# Fitting a Nanobody to a DsrE Family Protein

An arginine sits at the end of a helix, one turn past a glutamate, on our target: a DsrE family protein from Sulfoacidibacillus.

Target sequence: MGNTTNSKGKMGIMIVSKDEQRVKVALSLALHIQEAPEQDGVSHLEVYLFAEATDLIDHASDEIKQMISELISRGVMVGACKNLVDAYHVHEKAIALNLQVSGANATLGRWANEHYVTLSF

Starting nanobody: QVQLVESGGSLVQPGGSLRLSCAASGRTSSIRSMGWFRQAPGKEREFVAAINLGNGYINYADSAKGRFTLSRDNTKNTVYLQMNSLKPDDTAVYYCAAVALDSGGSKRRLKKYWGQGTQVTVSS

The predicted pose of the binder on its target:
Amino acid sequence: MGNTTNSKGKMGIMIVSKDEQRVKVALSLALHIQEAPEQDGVSHLEVYLFAEATDLIDHASDEIKQMISELISRGVMVGACKNLVDAYHVHEKAIALNLQVSGANATLGRWANEHYVTLSF
Amino acid sequence: QVQLVESGGSLVQPGGSLRLSCAASGRTSSIRSMGWFRQAPGKEREFVAAINLGNGYINYADSAKGRFTLSRDNTKNTVYLQMNSLKPDDTAVYYCAAVALDSGGSKRRLKKYWGQGTQVTVSS
């Protein structure tokens, strides 16, 4: 009764590939979850760019950048790994995309502790 | 289908504070998120902050973190942007934006709606 009304799940989508077709599938899934009817929705959705997907910050097509920007404007956290952003020298471009630059350990720890269902692409 | 009216833009001194508000009307039950963008002269419109009205999560642009706070009233029809420690680089037209489900089609599409903008000028 008290805090039982909001049992909707939480989802984390980790994008590790720079293959644009796979990335488009992951981002499209995130957008469709955002558009889902109330019974199919989640209470929290996060997207995190990691590994080779860090390259997308520099080299993504306009379509990929538009999908990321749309998620962000809908209040979806879209993050990227700090160490990889630094190694790829894409900090300014990450800022331009409004990505949340943070450590992967902090994101994965939060997902584990807060019981996110996770998918990897 | 959704109308947005911004208010609160003003001329302020560096280091000052300002609170913007954006009131939504029309089909407000269809609104899924609300937020702010800004456009400085000669620059592209840039994201500032947005709130997901379903779960309350707030995204901030890096330039806004620590200085700006987005909030909403209990009706979820109005959002506020509290801007502290203002700098000349914050000078821009600030636009309210809402993302709402398009009621006119059979597709599940979200559409972005914009206000007319309110001018914020930070100068010494």

Every structure and binding outcome here is computed, and none is measured. Each variant makes substitutions in the incumbent, the best nanobody so far.

## The CDR3 and CDR2 loops

Does arginine in place of Leu101, in CDR3, loosen the binder's hold? No, the predicted hold becomes far firmer, and this variant is now the incumbent. The starting design has no reliable placement, whereas Arg101 hydrogen-bonds to the backbone of the target's Glu35 and Ala36, which a leucine side chain cannot do.

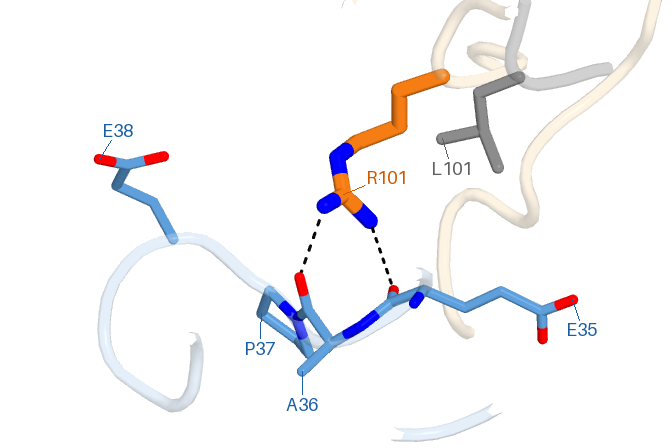
Arginine (orange) in place of Leu101 (gray), with target residues Glu35 through Glu38 in blue. In every panel, a dashed line is a polar contact in that particular model; a bond that most other predictions lack is treated as absent in the text.

Does binding improve with lysine in place of Asn55 and histidine in place of Asn59, both in CDR2? No, predicted binding declines sharply. In the incumbent, Asn55 hydrogen-bonds to the target's backbone at Ser43, and Asn59 at Ile72 and Val76. The variant finds no settled pose, perhaps because compact amides fit that backbone better.

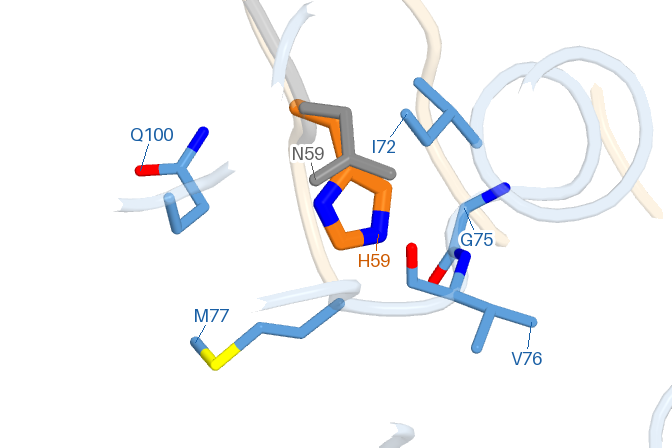
Histidine in place of Asn59, overlaid on the incumbent's pose, with target Ile72, Gly75 and Val76.

Do arginine in place of Lys107 and phenylalanine in place of Leu110 help or harm? They help predicted binding, and both CDR3 substitutions carry forward. Position 107 has no lasting contact either way. Leu110 lies against the target's Glu35 and Arg74; Phe110 keeps Glu35, while the binder's Val99 takes up Arg74. Arg101 loses its backbone bonds, so the contacts do not readily explain the gain.

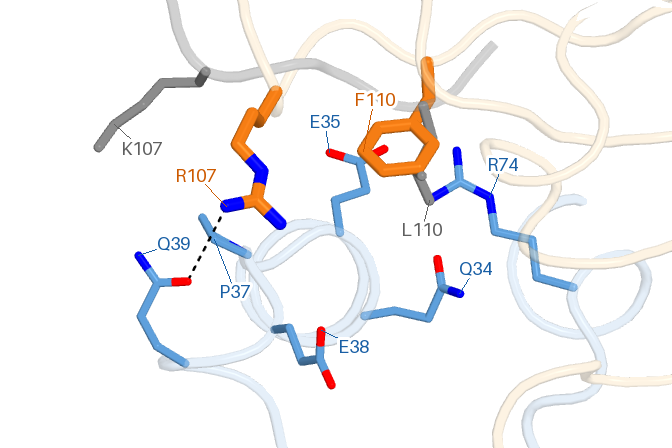
Phenylalanine in place of Leu110 and arginine in place of Lys107, with target Glu35, Pro37 and Arg74.

With serine in place of Arg108 and threonine in place of Lys112, is the binder better, worse or equivalent? Far worse, by prediction, with no dependable pose. Arg108 only grazes the target's Glu35 through Pro37, but Lys112 forms a salt bridge with target Glu70 and a hydrogen bond to Ser73. Losing that lysine seems the likelier cause.

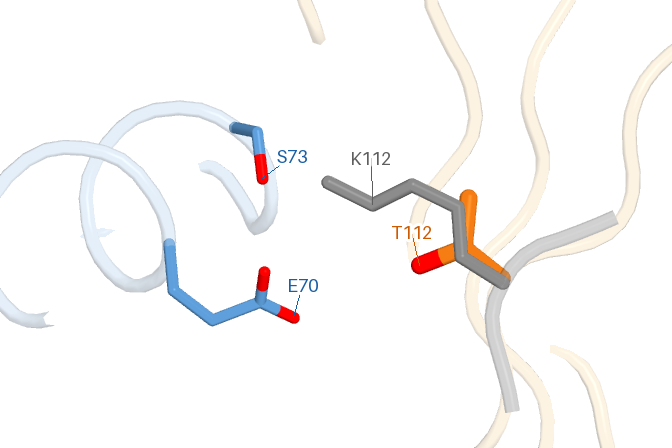
Threonine in place of Lys112, with target Glu70 and Ser73.

## The target's backbone and the Gly75 loop

Do threonine in place of Arg32, in CDR1, and threonine in place of Asn55 weaken or strengthen the association? They greatly weaken it in the model. Arg32's hydrogen bond to the target's Gln34 backbone dwindles to a faint touch, and Thr55 rests on target Ser43 without bonding. Arg101 regains its bond to target Ala36, but Lys112 loses its bond to target Ser73. Threonine may lack the reach.

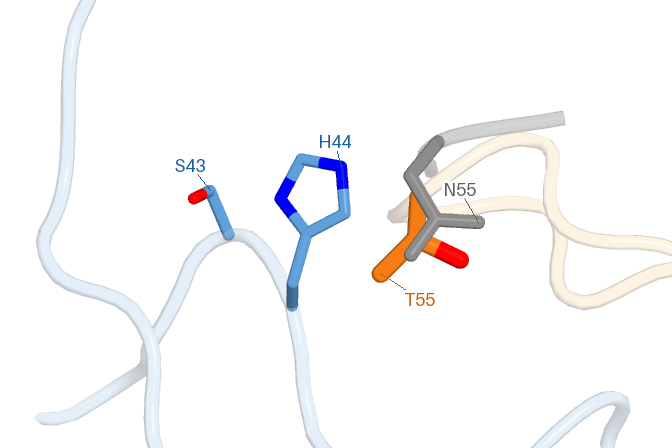
Threonine in place of Asn55, with target Ser43 and His44.

Does phenylalanine in place of Tyr57, in CDR2, reduce the hold? Yes, the predicted hold is reduced. Tyrosine lies against the target's Gly75 and Met77, while phenylalanine keeps only Met77. Just a hydroxyl is removed, suggesting that a polar group is useful beside this loop.

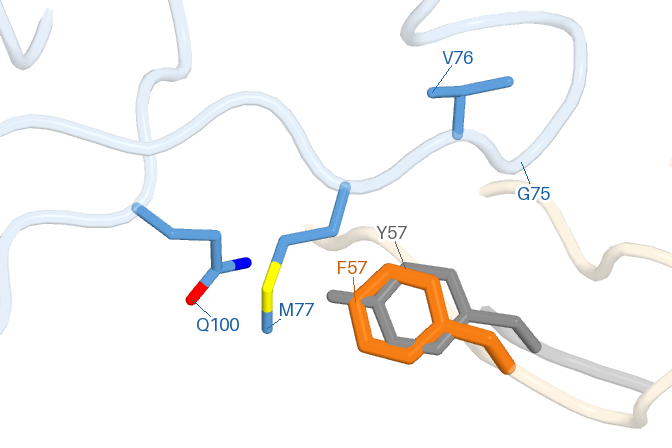
Phenylalanine in place of Tyr57, with target Gly75 and Met77.

Compared with the incumbent, is binding improved by threonine in place of Asn52 and histidine in place of Phe110? No, modelled binding falls steeply. Asn52, in CDR2, nestles against the target's Gly75, and Phe110 against its Glu35. The variant cannot be placed reliably; either threonine's branching or histidine's more polar ring could be responsible.

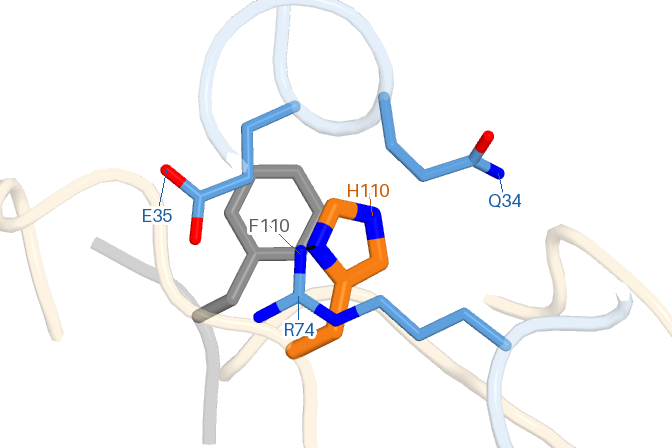
Histidine in place of Phe110, with target Gln34, Glu35 and Arg74.

Is it a help or a harm to put leucine in place of Arg32 and leucine in place of Asn59? A large harm to predicted binding, leaving no clear pose. Leucine's side chain cannot replace the hydrogen bonds that Arg32 makes to the target's Gln34 backbone, or Asn59 to its Ile72 and Val76, which plausibly explains the loss.

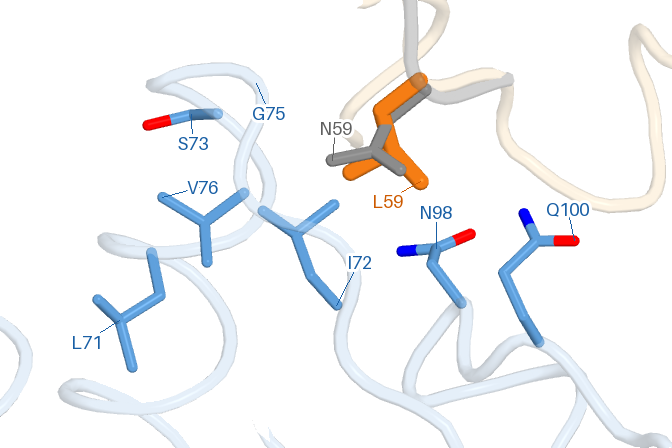
Leucine in place of Asn59, overlaid on the incumbent's pose, with target Ile72 and Val76.

## Around the Glu70 helix

How does proline in place of Lys112 rate: better, worse or equivalent? Far worse in the computation, with no settled pose. Proline offers neither a charge for the target's Glu70 nor a donor for its Ser73, and it may also distort CDR3.

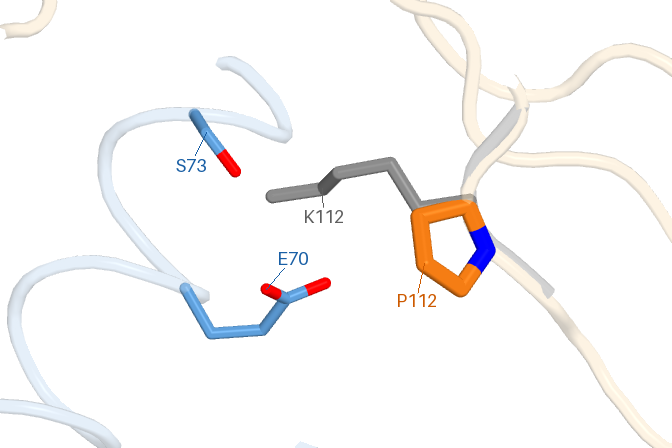
Proline in place of Lys112, overlaid on the incumbent's pose, with target Glu70 and Ser73.

Does arginine in place of Asn52 weaken or strengthen the association? It severely weakens the predicted association, and no convincing pose emerges. Asn52 sits against the target's Gly75, where the lack of a side chain allows a close approach. Arginine is probably too bulky there.

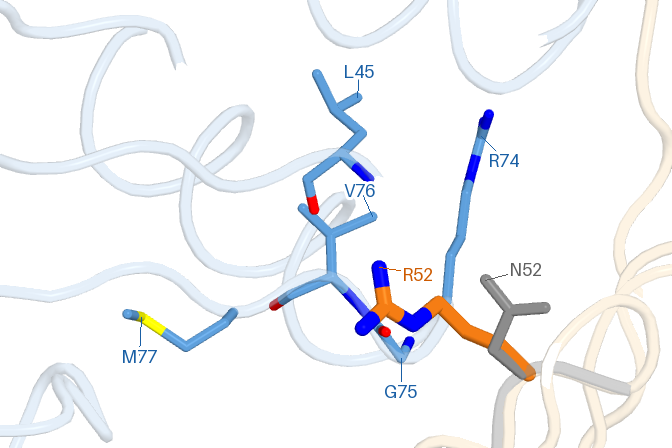
Arginine in place of Asn52, overlaid on the incumbent's pose, with target Arg74, Gly75 and Val76.

Is the hold reduced by tryptophan in place of Lys112? Yes, the modelled hold is greatly reduced, and the placement becomes uncertain. A large neutral ring cannot reproduce the salt bridge to the target's Glu70, so bulk appears to be no substitute for charge.

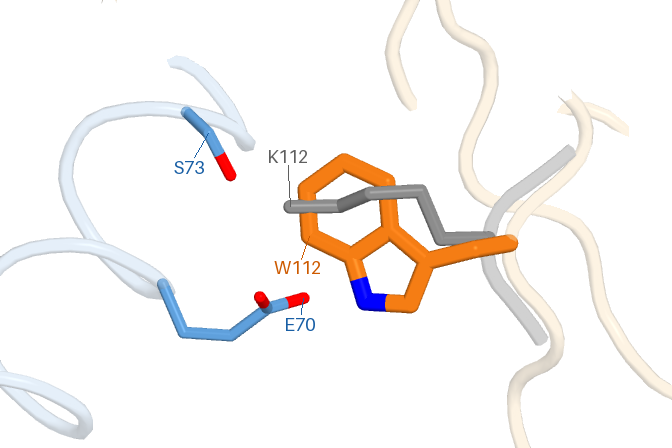
Tryptophan in place of Lys112, overlaid on the incumbent's pose, with target Glu70 and Ser73.

Does aspartate in place of Lys112 improve on the incumbent? No, predicted binding declines drastically, with no reliable pose. Where lysine pairs with the target's Glu70, aspartate brings a short, negative side chain that would be expected to repel it.

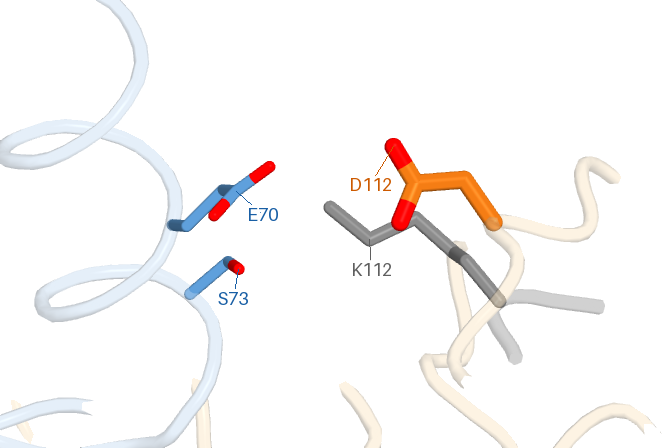
Aspartate in place of Lys112, with target Glu70 and Ser73.

## Across the Glu35 and Gly75 surfaces

Do serine in place of Tyr57 and lysine in place of Phe110 help or harm? They harm predicted binding badly, and the variant has no definite placement. It gives up the ring lying on the target's Gly75 and Met77 and the ring on its Glu35. Lost packing may be the cause, but the substitutions cannot be judged separately.

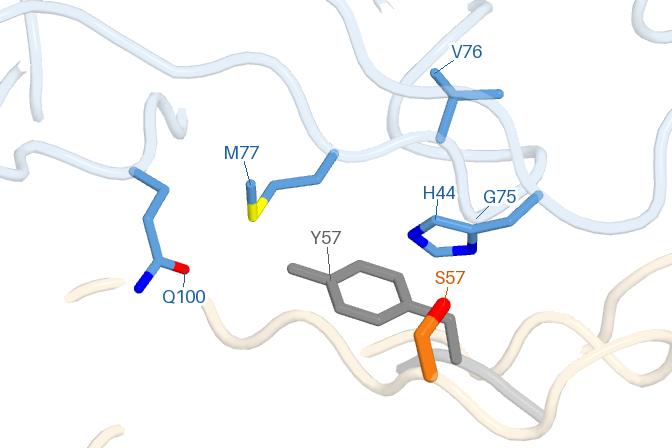
Serine in place of Tyr57, with target Gly75 and Met77.

Do asparagine in place of Gly54 and arginine in place of Lys112 make a better, worse or equivalent binder? A better one, by prediction, and both carry forward. Gly54 has no lasting contact, whereas Asn54 hydrogen-bonds to the target's Val42 backbone. Arg112 preserves lysine's links to target Glu70 and Ser73, despite nearing the like charge of Arg74. The backbone of the binder's Asp62 also gains a bond to target Asn98. Either substitution could supply the gain.

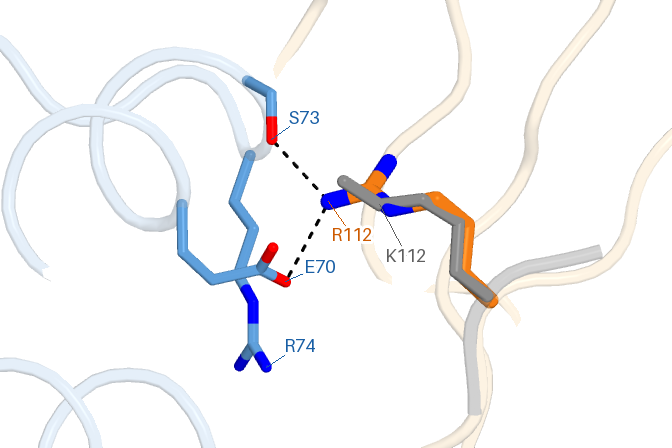
Arginine in place of Lys112, with target Glu70, Ser73 and Arg74.

Do arginine in place of Asn54 and asparagine in place of Tyr57 weaken or strengthen the association? They strengthen it in the model, giving a new incumbent. Position 54 trades the target's Val42 for hydrogen bonds to its Gln34 and Ala36 backbone, while the binder's Arg32 loses its own Gln34 bond. Position 57 exchanges packing against target Met77 for a bond to the Gly75 backbone, which fits the idea that a well-placed polar group is useful here.

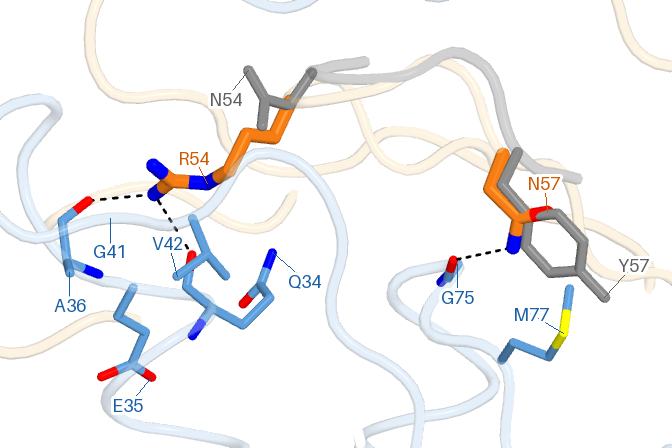
Arginine in place of Asn54 and asparagine in place of Tyr57, with target Gln34, Ala36, Val42 and Gly75.

Do glutamine in place of Asn52 and arginine in place of Asn59 loosen the hold? Yes, the predicted hold is far looser, without a dependable pose. Both asparagines lie against the target's Gly75, and Asn59 bonds to its Ile72 and Val76 backbone. Longer side chains probably crowd this close fit.

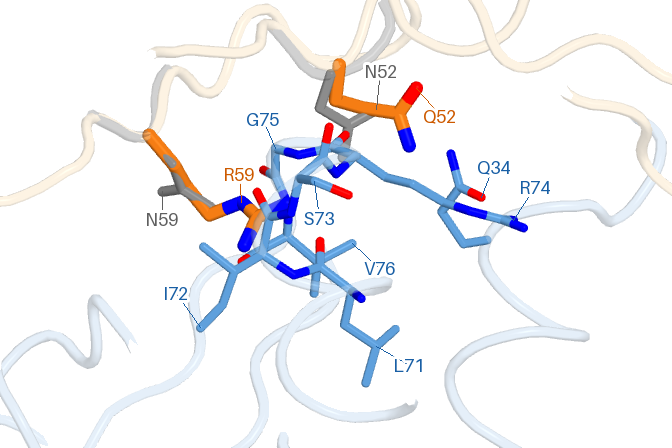
Arginine in place of Asn59 and glutamine in place of Asn52, overlaid on the incumbent's pose, with target Ile72, Gly75 and Val76.

## The whole interface

The best design carries Arg54, Asn57, Arg101, Arg107, Phe110 and Arg112. Its interface is confidently modelled, and its predicted binding is far better than the starting design's.

Final nanobody: QVQLVESGGSLVQPGGSLRLSCAASGRTSSIRSMGWFRQAPGKEREFVAAINLRNGNINYADSAKGRFTLSRDNTKNTVYLQMNSLKPDDTAVYYCAAVARDSGGSRRRFKRYWGQGTQVTVSS

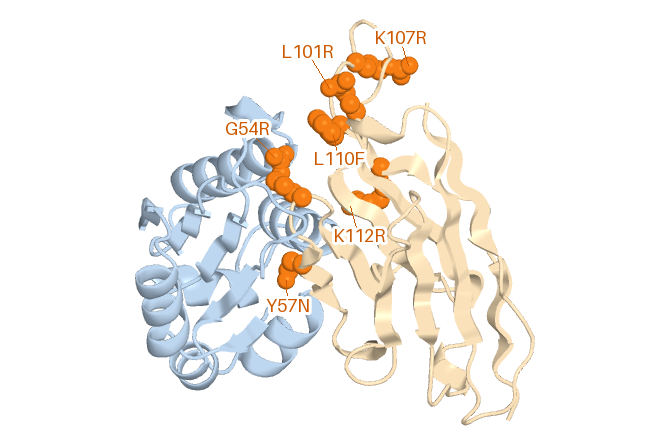
The final complex, with the target pale blue, the binder pale orange and the substituted side chains as orange spheres.

So what does this target want? The predictions favor side chains that hydrogen-bond to its backbone. The binder's Arg32 and Arg54 reach the target's Gln34 to Ala36, Asn55 meets its Ser43, and Asn57 and Asn59 meet the stretch around its Gly75. They also favor a compact asparagine at binder position 52 and a long, positive side chain at 112, facing target Glu70.

The binder's Val99 and Phe110 add packing, as do framework Phe37 and Phe47 against target Ser73. Arg101 brings a large predicted gain, although it keeps no steady contact in the final model.

The predictions argue against removing the positive charge at 112, lengthening the side chain at 52, or stripping the polar group from 57. Replacing Arg32, Asn55 or Asn59 also fares poorly, though that evidence comes only from paired substitutions.